# Mutating a nanobody against a Methylobacteriaceae glycoside hydrolase

The target is a glycoside hydrolase from Methylobacteriaceae, possibly a single domain of it: MSERADFLRSVRGRAYDREAFNCWHLASLVQAALFGRLLPIADPALVADTRERARVLASHPTRAEWREVAVPVDGALVLMGKAAGAETHAGTWLAEDGGLILHTDEPHGVALDPPLELAQARRWRLTYLIPV

The starting nanobody, numbered sequentially rather than by an antibody scheme, is: QVQLVESGGGLVQPGGSLRLSCAASGFTFSKSYLTWVRQAPGKGPEWIADITPDGTIRRDDSTKGRFTISRDNAKNTLYLQMTSLKPEDTALYYCTAFEVIYGPPTTGKWYRGPGTQVTVSS

The predicted pose of the binder on its target:
């Protein structure tokens, strides 16, 4: 039994809510609860439009405080979207089972997906970030 | 009910100093992640610094030599000490808090204050 298993059980079943429990809210919660650190953005829920969200993430302070890595490590932030610099979704890479991405999105809510299956299903490019 | 109330802003001449305060109530301050953010007219929000529940500080490079974040858990208050102020520091300064509430379900809640205006002008 692990603290992480308890956390995962506690967030499963939560419904996606753009204002109260979106992908950035879950990522922030994971980083704080499991890794003891805060993502630098206070208001990701205010970015409702996906095109505007991509612009905010492309110039986001996280880009200065986190660095891109080719191979994720436990707790890596995962930005996802059609292309580099056009990310619209976020999750956290967890080391369990060779690496799974914890994220939440419509319509299914909280999910743990293998990177390859998630990328193929959504036709997303994945960008892994770790703190500087 | 949750409140974050900033104070200590105002008009100051270049080179001056100000100490901003963010008084908190209605949540567990001592176990929350705390942040100072500023927003100048016509610009997006700019992260300045944050401090963890255990006191670990991160600061933006552009202000870290002039701005110091601190917290006083006994008073439920977050501070930003600003020195060597410049006209480009003119902005609305506000605090945020991120509270993790463990349990089924585990939740995270963001709180934000209305901000205090800092104007650096001759």
């Amino acid at each position: 039994m692990s603290e992480r298993a308890d956390f995962l059980r506690s967030v499963r079943g939560r419904a996606y809510d753009r204002e109260a429990f979106n992908c950035w809210h879950l990522a922030s919660l994971v980083q704080a609860a499991l890794f003891g650190r805060l993502l630098p953005i206070a208001d990701p829920a205010l970015v409702a439009d996906t095109r505007e969200r991509a612009r905010v993430l492309a110039s986001h302070p996280t880009r200065a405080e986190w660095r891109e890595v080719a191979v994720p490590v436990d707790g890596a932030l995962v930005l996802m979207g059609k292309a580099a610099g056009a990310e619209t979704h976020a999750g956290t890479w967890l080391a369990e089972d060779g690496g799974l991405i914890l994220h939440t999105d419509e319509p299914h809510g909280v999910a743990l997906d293998p990177p390859l299956e998630l990328a193929q299903a959504r036709r997303w490019r994945l960008t892994y970030l770790i703190p500087v | 009910q949750v409140q974050l109330v900033e104070s200590g802003g105002g008009l100051v001449q270049p080179g001056g100093s100000l100490r901003l305060s963010c008084a908190a109530s209605g949540f567990t301050f001592s176990k929350s992640y705390l942040t100072w953010v500023r927003q100048a007219p016509g610009k997006g929000p700019e992260w300045i610094a944050d401090i963890t529940p255990d006191g670990t500080i991160r600061r933006d490079d552009s202000t870290k030599g002039r701005f110091t974040i601190s917290r006083d858990n006994a008073k439920n208050t977050l501070y930003l000490q600003m020195t060597s102020l410049k006209p480009e520091d003119t902005a609305l300064y506000y605090c945020t808090a991120f509270e993790v509430i463990y349990g089924p379900p585990t939740t995270g809640k963001w709180y934000r204050g209305p901000g205090t205006q800092v104007t650096v002008s001759s």

Every structure and effect described here comes from a computed prediction of the interface, and none is measured.

1. The first mutation is tyrosine 33 to aspartate, in CDR1. The tyrosine lies against target Ala32, Gly36, Arg37 and Leu38 and hydrogen bonds to the Ala32 backbone. The modelled interface deteriorates, leaving no reliable placement for the nanobody. A short, charged side chain probably suits this largely nonpolar surface poorly.

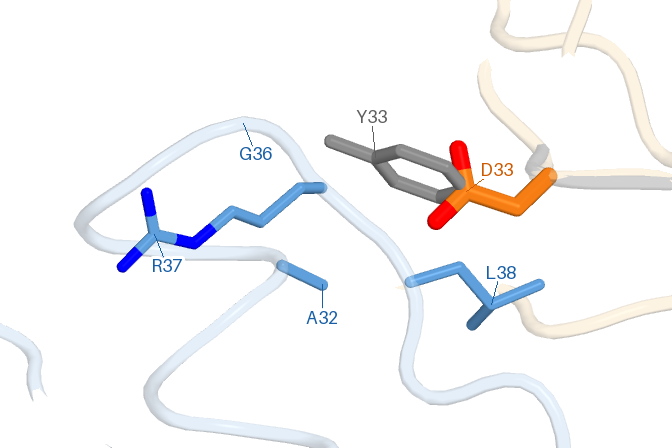
Tyrosine 33 (gray) to aspartate (orange), overlaid on the earlier pose, with target Ala32, Gly36, Arg37 and Leu38 in blue. In every panel, a dashed line is a polar contact in that particular model; the text follows the consensus of the predictions, so the two can differ.

2. Tyrosine 33 to isoleucine puts a branched aliphatic group where the ring covers that same patch. This is predicted to weaken binding, and the binding mode becomes uncertain. Hydrophobicity alone apparently cannot replace the ring.

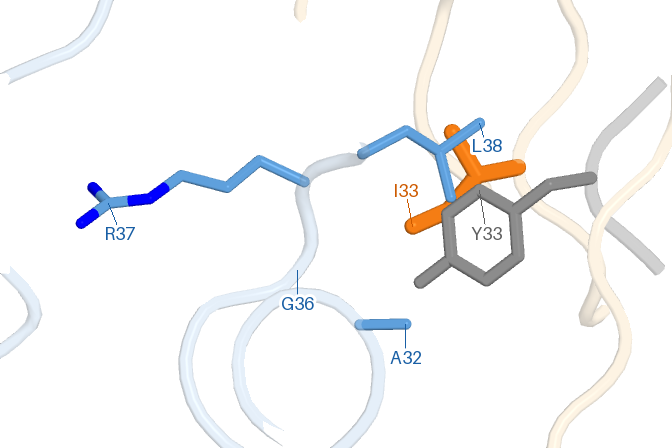
Tyrosine 33 to isoleucine, beside target Ala32, Gly36, Arg37 and Leu38.

3. In CDR2, arginine 58 to asparagine replaces a residue that forms a salt bridge with target Glu65 and a hydrogen bond to the target's Leu38 backbone. The mutation is predicted to be deleterious, and no dependable complex emerges. Asparagine presumably lacks the reach and charge to serve both partners.

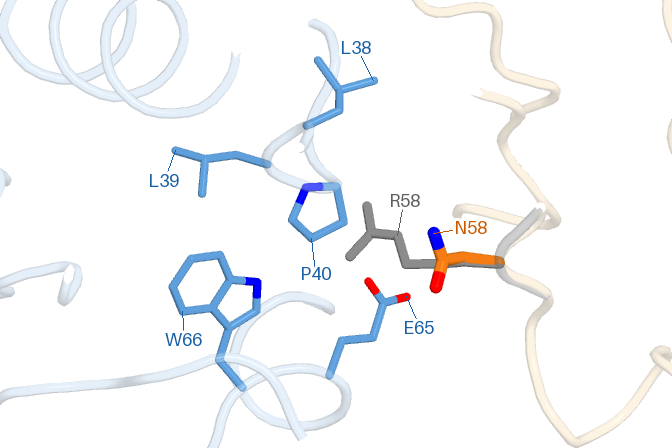
Arginine 58 to asparagine, overlaid on the earlier pose near target Leu38, Pro40 and Glu65.

4. This CDR3 mutant combines phenylalanine 98 to asparagine with threonine 106 to arginine. The phenylalanine contacts target Ser28, Leu29, Ala32 and Leu38, while the threonine sits against target Phe7 and Leu29 and hydrogen bonds to Ser10. The pair is predicted to diminish binding, with the docking unresolved. Either lost aromatic packing or crowding by arginine could be responsible.

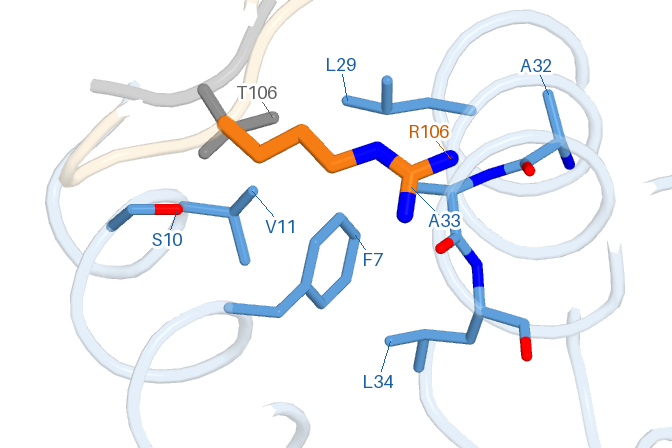
Threonine 106 to arginine, overlaid on the earlier pose near target Phe7, Ser10 and Leu29.

5. Tyrosine 33 to isoleucine returns, joined by proline 105 to histidine in CDR3. The tyrosine covers the patch around target Leu38, and the proline touches target Arg14. The combination is predicted to be neutral, so the starting nanobody remains the best design so far. Both new residues keep their predecessors' packing partners, and the binder's Gly108 backbone gains a hydrogen bond to target His25. Since isoleucine alone fares worse, histidine seems to compensate, perhaps by adjusting the loop.

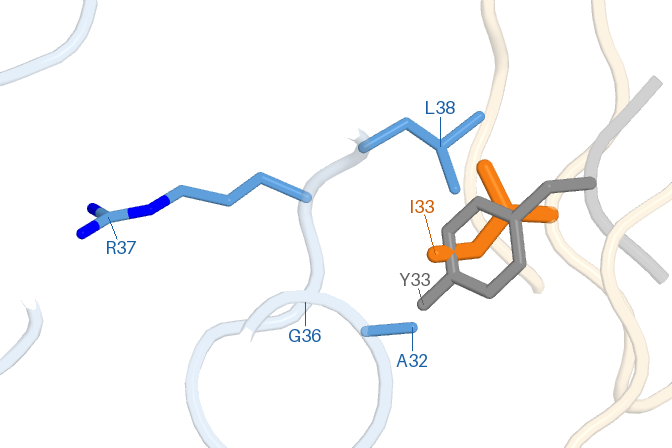
Tyrosine 33 to isoleucine, among target Ala32, Gly36, Arg37 and Leu38.

6. Tyrosine 33 to threonine and threonine 106 to alanine shrink the side chains facing target Leu38 and Ser10, respectively. The modelled interface deteriorates, and the nanobody's position is poorly defined. Losing the ring, the hydroxyl at 106, or both may explain this.

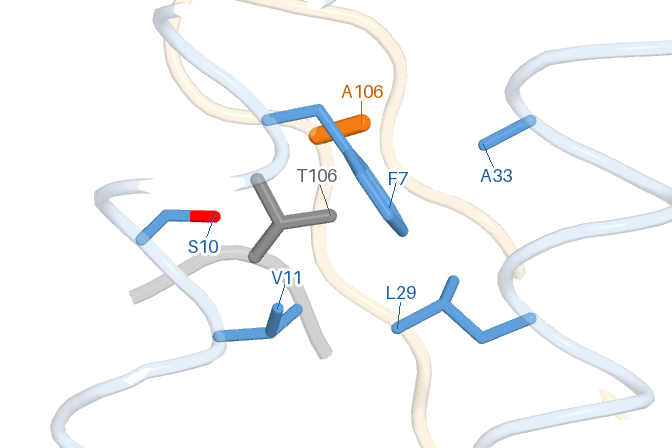
Threonine 106 to alanine, with target Phe7, Ser10 and Leu29.

7. Next come threonine 52 to serine, in CDR2, and phenylalanine 98 to histidine. The threonine only grazes target Gly36, whereas the phenylalanine nestles among target Leu29, Ala32 and Leu38. Binding is predicted to weaken, with no trustworthy pose. The better-packed position 98 is the likelier cause, though this mutant cannot separate the two.

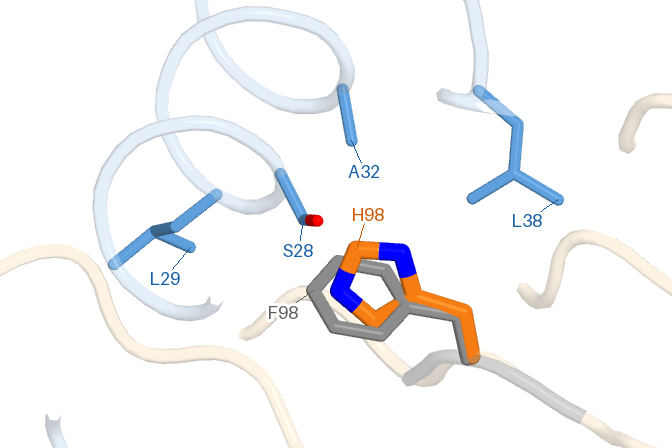
Phenylalanine 98 to histidine, overlaid on the earlier pose near target Ser28, Leu29, Ala32 and Leu38.

8. Tyrosine 102 to serine and threonine 107 to glycine trim CDR3 where the tyrosine rests on target Ala33 and the threonine brushes target Arg14 and Leu29. Together they are predicted to be deleterious. The complex is too uncertain to read, but reduced packing or a floppier loop is plausible.

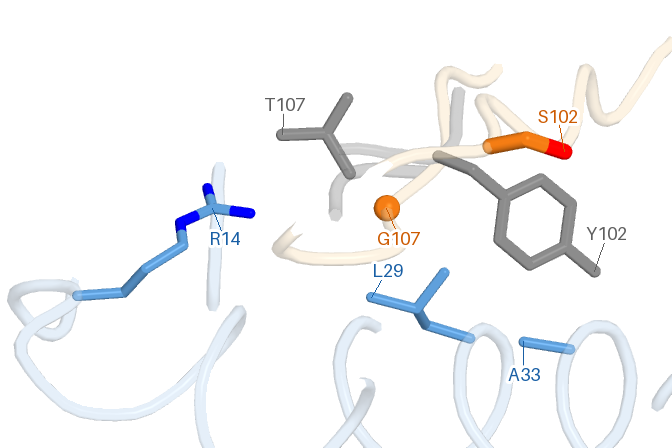
Tyrosine 102 to serine and threonine 107 to glycine, overlaid on the earlier pose near target Arg14, Leu29 and Ala33.

9. Phenylalanine 98 to histidine now appears alone, changing the ring beside target Leu29 and Leu38. It is predicted to diminish binding even without the mutation at 52. No clear binding mode survives, which suggests that this hydrophobic site disfavors a smaller, more polar ring.

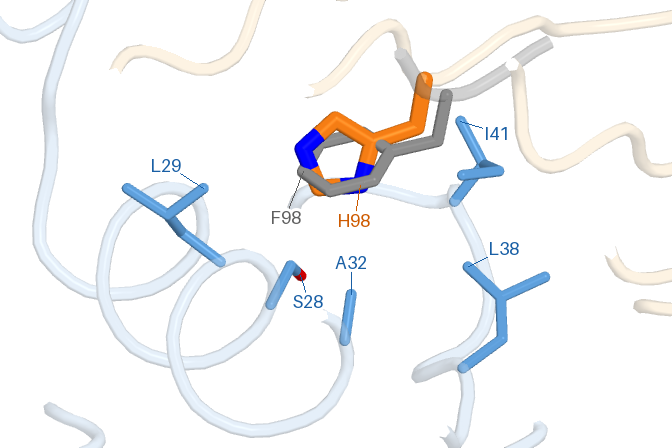
Phenylalanine 98 to histidine, with target Ser28, Leu29, Ala32, Leu38 and Ile41.

10. Tyrosine 33 to phenylalanine removes the hydroxyl that bonds to the target's Ala32 backbone. The modelled interface improves, and this becomes the best design so far. The ring still lies against target Ala32, Gly36 and Leu38. Aromatic packing seems to be what matters, and the hydrogen bond may not repay the cost of desolvating the hydroxyl.

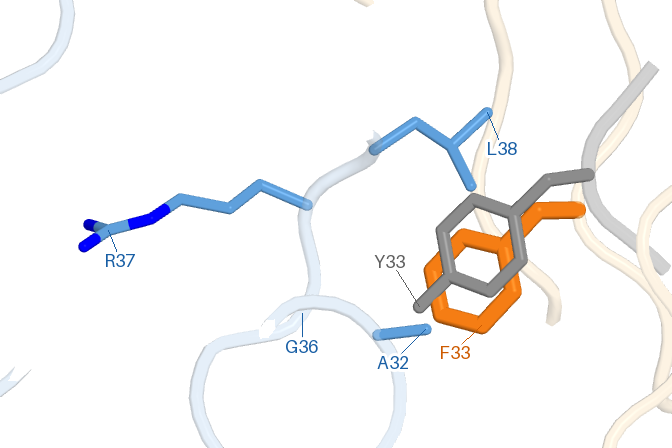
Tyrosine 33 to phenylalanine, beside target Ala32, Gly36, Arg37 and Leu38.

11. With Phe33 carried forward, threonine 106 to leucine replaces a residue that contacts target Phe7 and Leu29 and hydrogen bonds to Ser10 and, through its own backbone, Arg14. This is predicted to weaken binding severely, and the nanobody has no settled placement. Leucine offers no hydroxyl and is probably too bulky here.

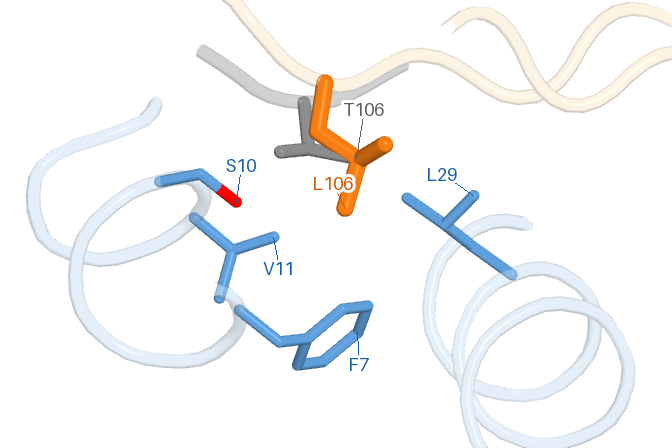
Threonine 106 to leucine, with target Phe7, Ser10, Val11 and Leu29.

12. Phenylalanine 98 to tyrosine is paired with proline 105 to arginine. The phenylalanine touches target Ser28, Leu29, Ala32 and Leu38, and the proline meets target Arg14. The mutant is predicted to boost binding greatly, and both mutations are kept. Binder Tyr98 retains most of the packing and hydrogen bonds to the target's Leu29 backbone. Binder Arg105 bonds to the backbone of target Gly13, despite lying against the like-charged Arg14. Either new bond may help, but their contributions cannot be separated.

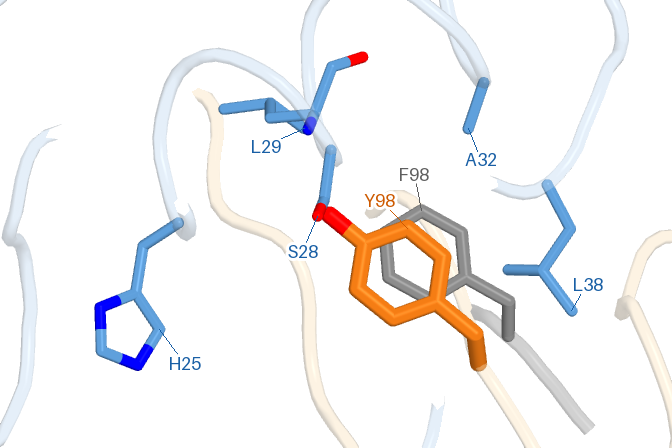
Phenylalanine 98 to tyrosine, among target His25, Ser28, Leu29, Ala32 and Leu38.

13. Aspartate 54 to serine, in CDR2, accompanies tyrosine 102 to leucine. The aspartate has no consistent target contact, while the tyrosine rests on target Ala33 and bonds to its backbone. The pair is predicted to be beneficial and joins the best design so far. The serine stays clear of the target and the leucine only skims Ala33, but binder framework residues Pro45 and Tyr94 now engage target Ala45. The contacts at the mutated positions do not explain the gain.

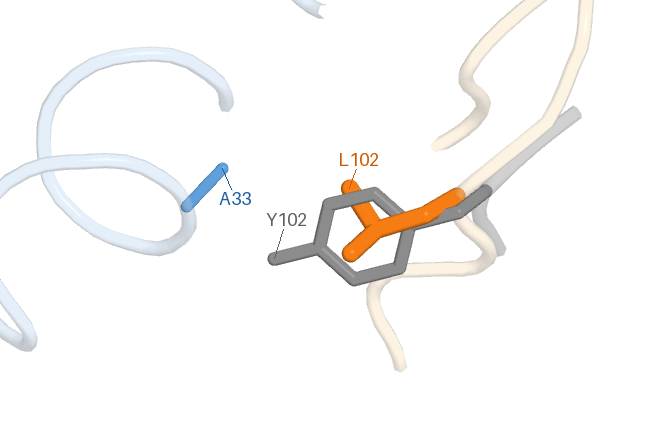
Tyrosine 102 to leucine, next to target Ala33.

14. Threonine 96 to asparagine and tryptophan 110 to valine alter the two ends of CDR3. The threonine hydrogen bonds to target Asp43, and the tryptophan spans target Leu38, Ala42, Asp43 and Pro44. The modelled interface deteriorates. Both replacements reach only target Ile41, the asparagine faintly, and framework contacts with target Ala45 and Leu46 are lost. The original pair probably holds this target loop against the nanobody.

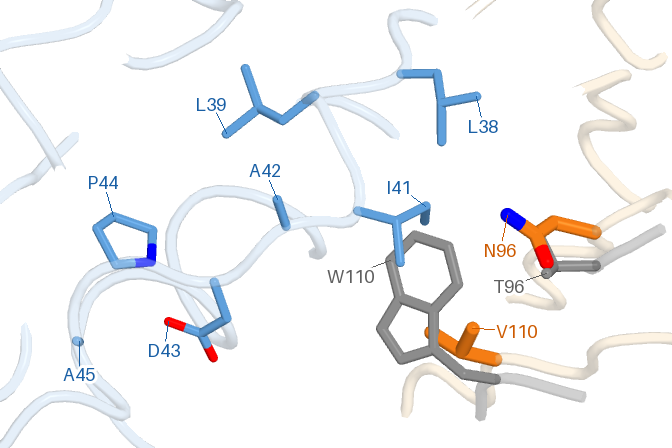
Tryptophan 110 to valine and threonine 96 to asparagine, with target Leu38, Ile41, Asp43 and Pro44.

15. Phenylalanine 33 to methionine substitutes a flexible chain for the ring on target Ala32, Gly36, Arg37 and Leu38. It is predicted to be strongly deleterious. Methionine touches the same residues, yet some framework contacts with target Ala45 and Leu46 disappear. A flat, rigid ring may help orient the whole nanobody.

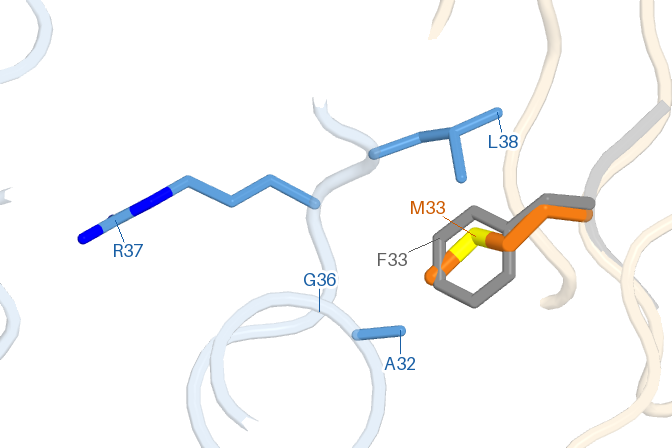
Phenylalanine 33 to methionine, beside target Ala32, Gly36, Arg37 and Leu38.

16. Phenylalanine 33 to asparagine and threonine 106 to arginine change that same ring and the residue bonded to target Ser10. Binding is predicted to diminish sharply, and the complex cannot be modelled reliably. A polar side chain at 33 and a bulky one at 106 could each be at fault.

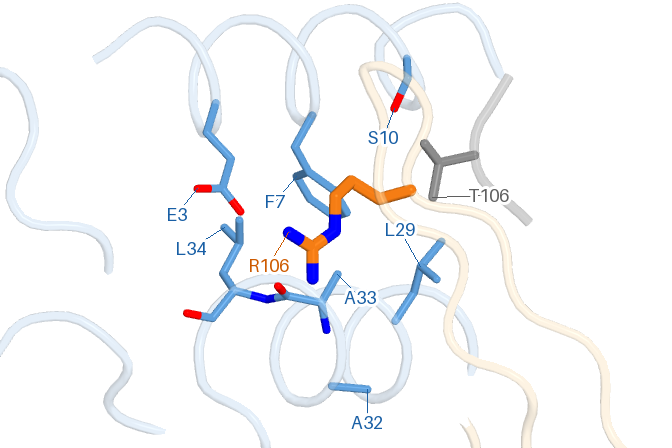
Threonine 106 to arginine, overlaid on the earlier pose near target Glu3, Phe7, Ser10 and Leu29.

17. Serine 54 to aspartate reverts a position without stable target contacts, while leucine 102 to arginine replaces a residue in glancing contact with target Ala33. The mutant is predicted to weaken binding. The aspartate finds no partner, but the arginine forms a salt bridge with target Glu3 and bonds to the Ala33 backbone. Meanwhile, binder Val37 and Pro45 lose packing against the target's Ala45–Leu46 stretch, so a closer hold at 102 may come at the framework's expense.

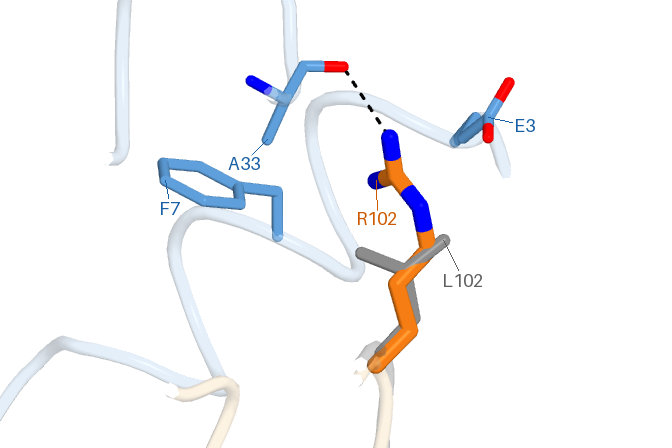
Leucine 102 to arginine, with target Glu3, Phe7 and Ala33.

18. Arginine 58 to methionine removes the charge from a side chain that pairs with target Glu65, leans on Thr62 and bonds to the Leu38 backbone. The modelled interface deteriorates markedly. Methionine makes no lasting contact, the nanobody shifts, and its Trp47 leaves target Leu46 and His60. Taken with the asparagine mutant, this suggests that the site needs the guanidinium group as well as length.

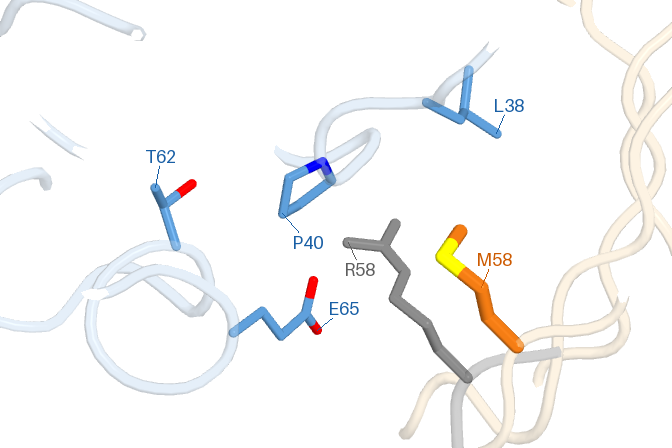
Arginine 58 to methionine, with target Leu38, Pro40, Thr62 and Glu65.

The best design overall is mutant 13, which differs from the start by Phe33, Ser54, Tyr98, Leu102 and Arg105. Its interface is confidently modelled, and it is predicted to bind far better than the starting nanobody.

Its sequence is: QVQLVESGGGLVQPGGSLRLSCAASGFTFSKSFLTWVRQAPGKGPEWIADITPSGTIRRDDSTKGRFTISRDNAKNTLYLQMTSLKPEDTALYYCTAYEVILGPRTTGKWYRGPGTQVTVSS

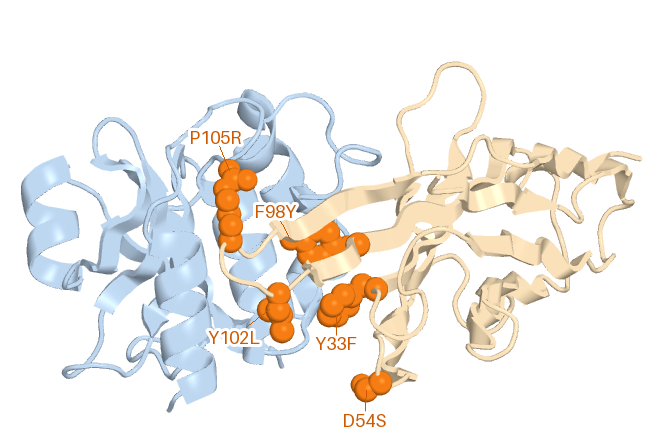
The final complex, with the target pale blue, the binder pale orange and side chains that differ from the start as orange spheres.

The predictions favor aromatic rings at binder positions 33 and 98, against the target surface around Ala32 and Leu38. Phenylalanine does best at 33, and tyrosine does best at 98, though it is tested only alongside Arg105. They also favor arginine at 58, linking target Glu65 to the Leu38 backbone, and a compact threonine at 106, bonded to target Ser10. Binder Thr96 and Trp110 are best kept as a pair against the target loop around Asp43, and Ser54 with Leu102 is the preferred combination despite making little contact.

The predictions disfavor nonaromatic residues at 33, histidine at 98, neutral replacements at 58 and larger side chains at 106. They also suggest protecting the framework's contacts with target Ala45 and Leu46, which several poorer mutants partly lose, including one that gains a salt bridge elsewhere.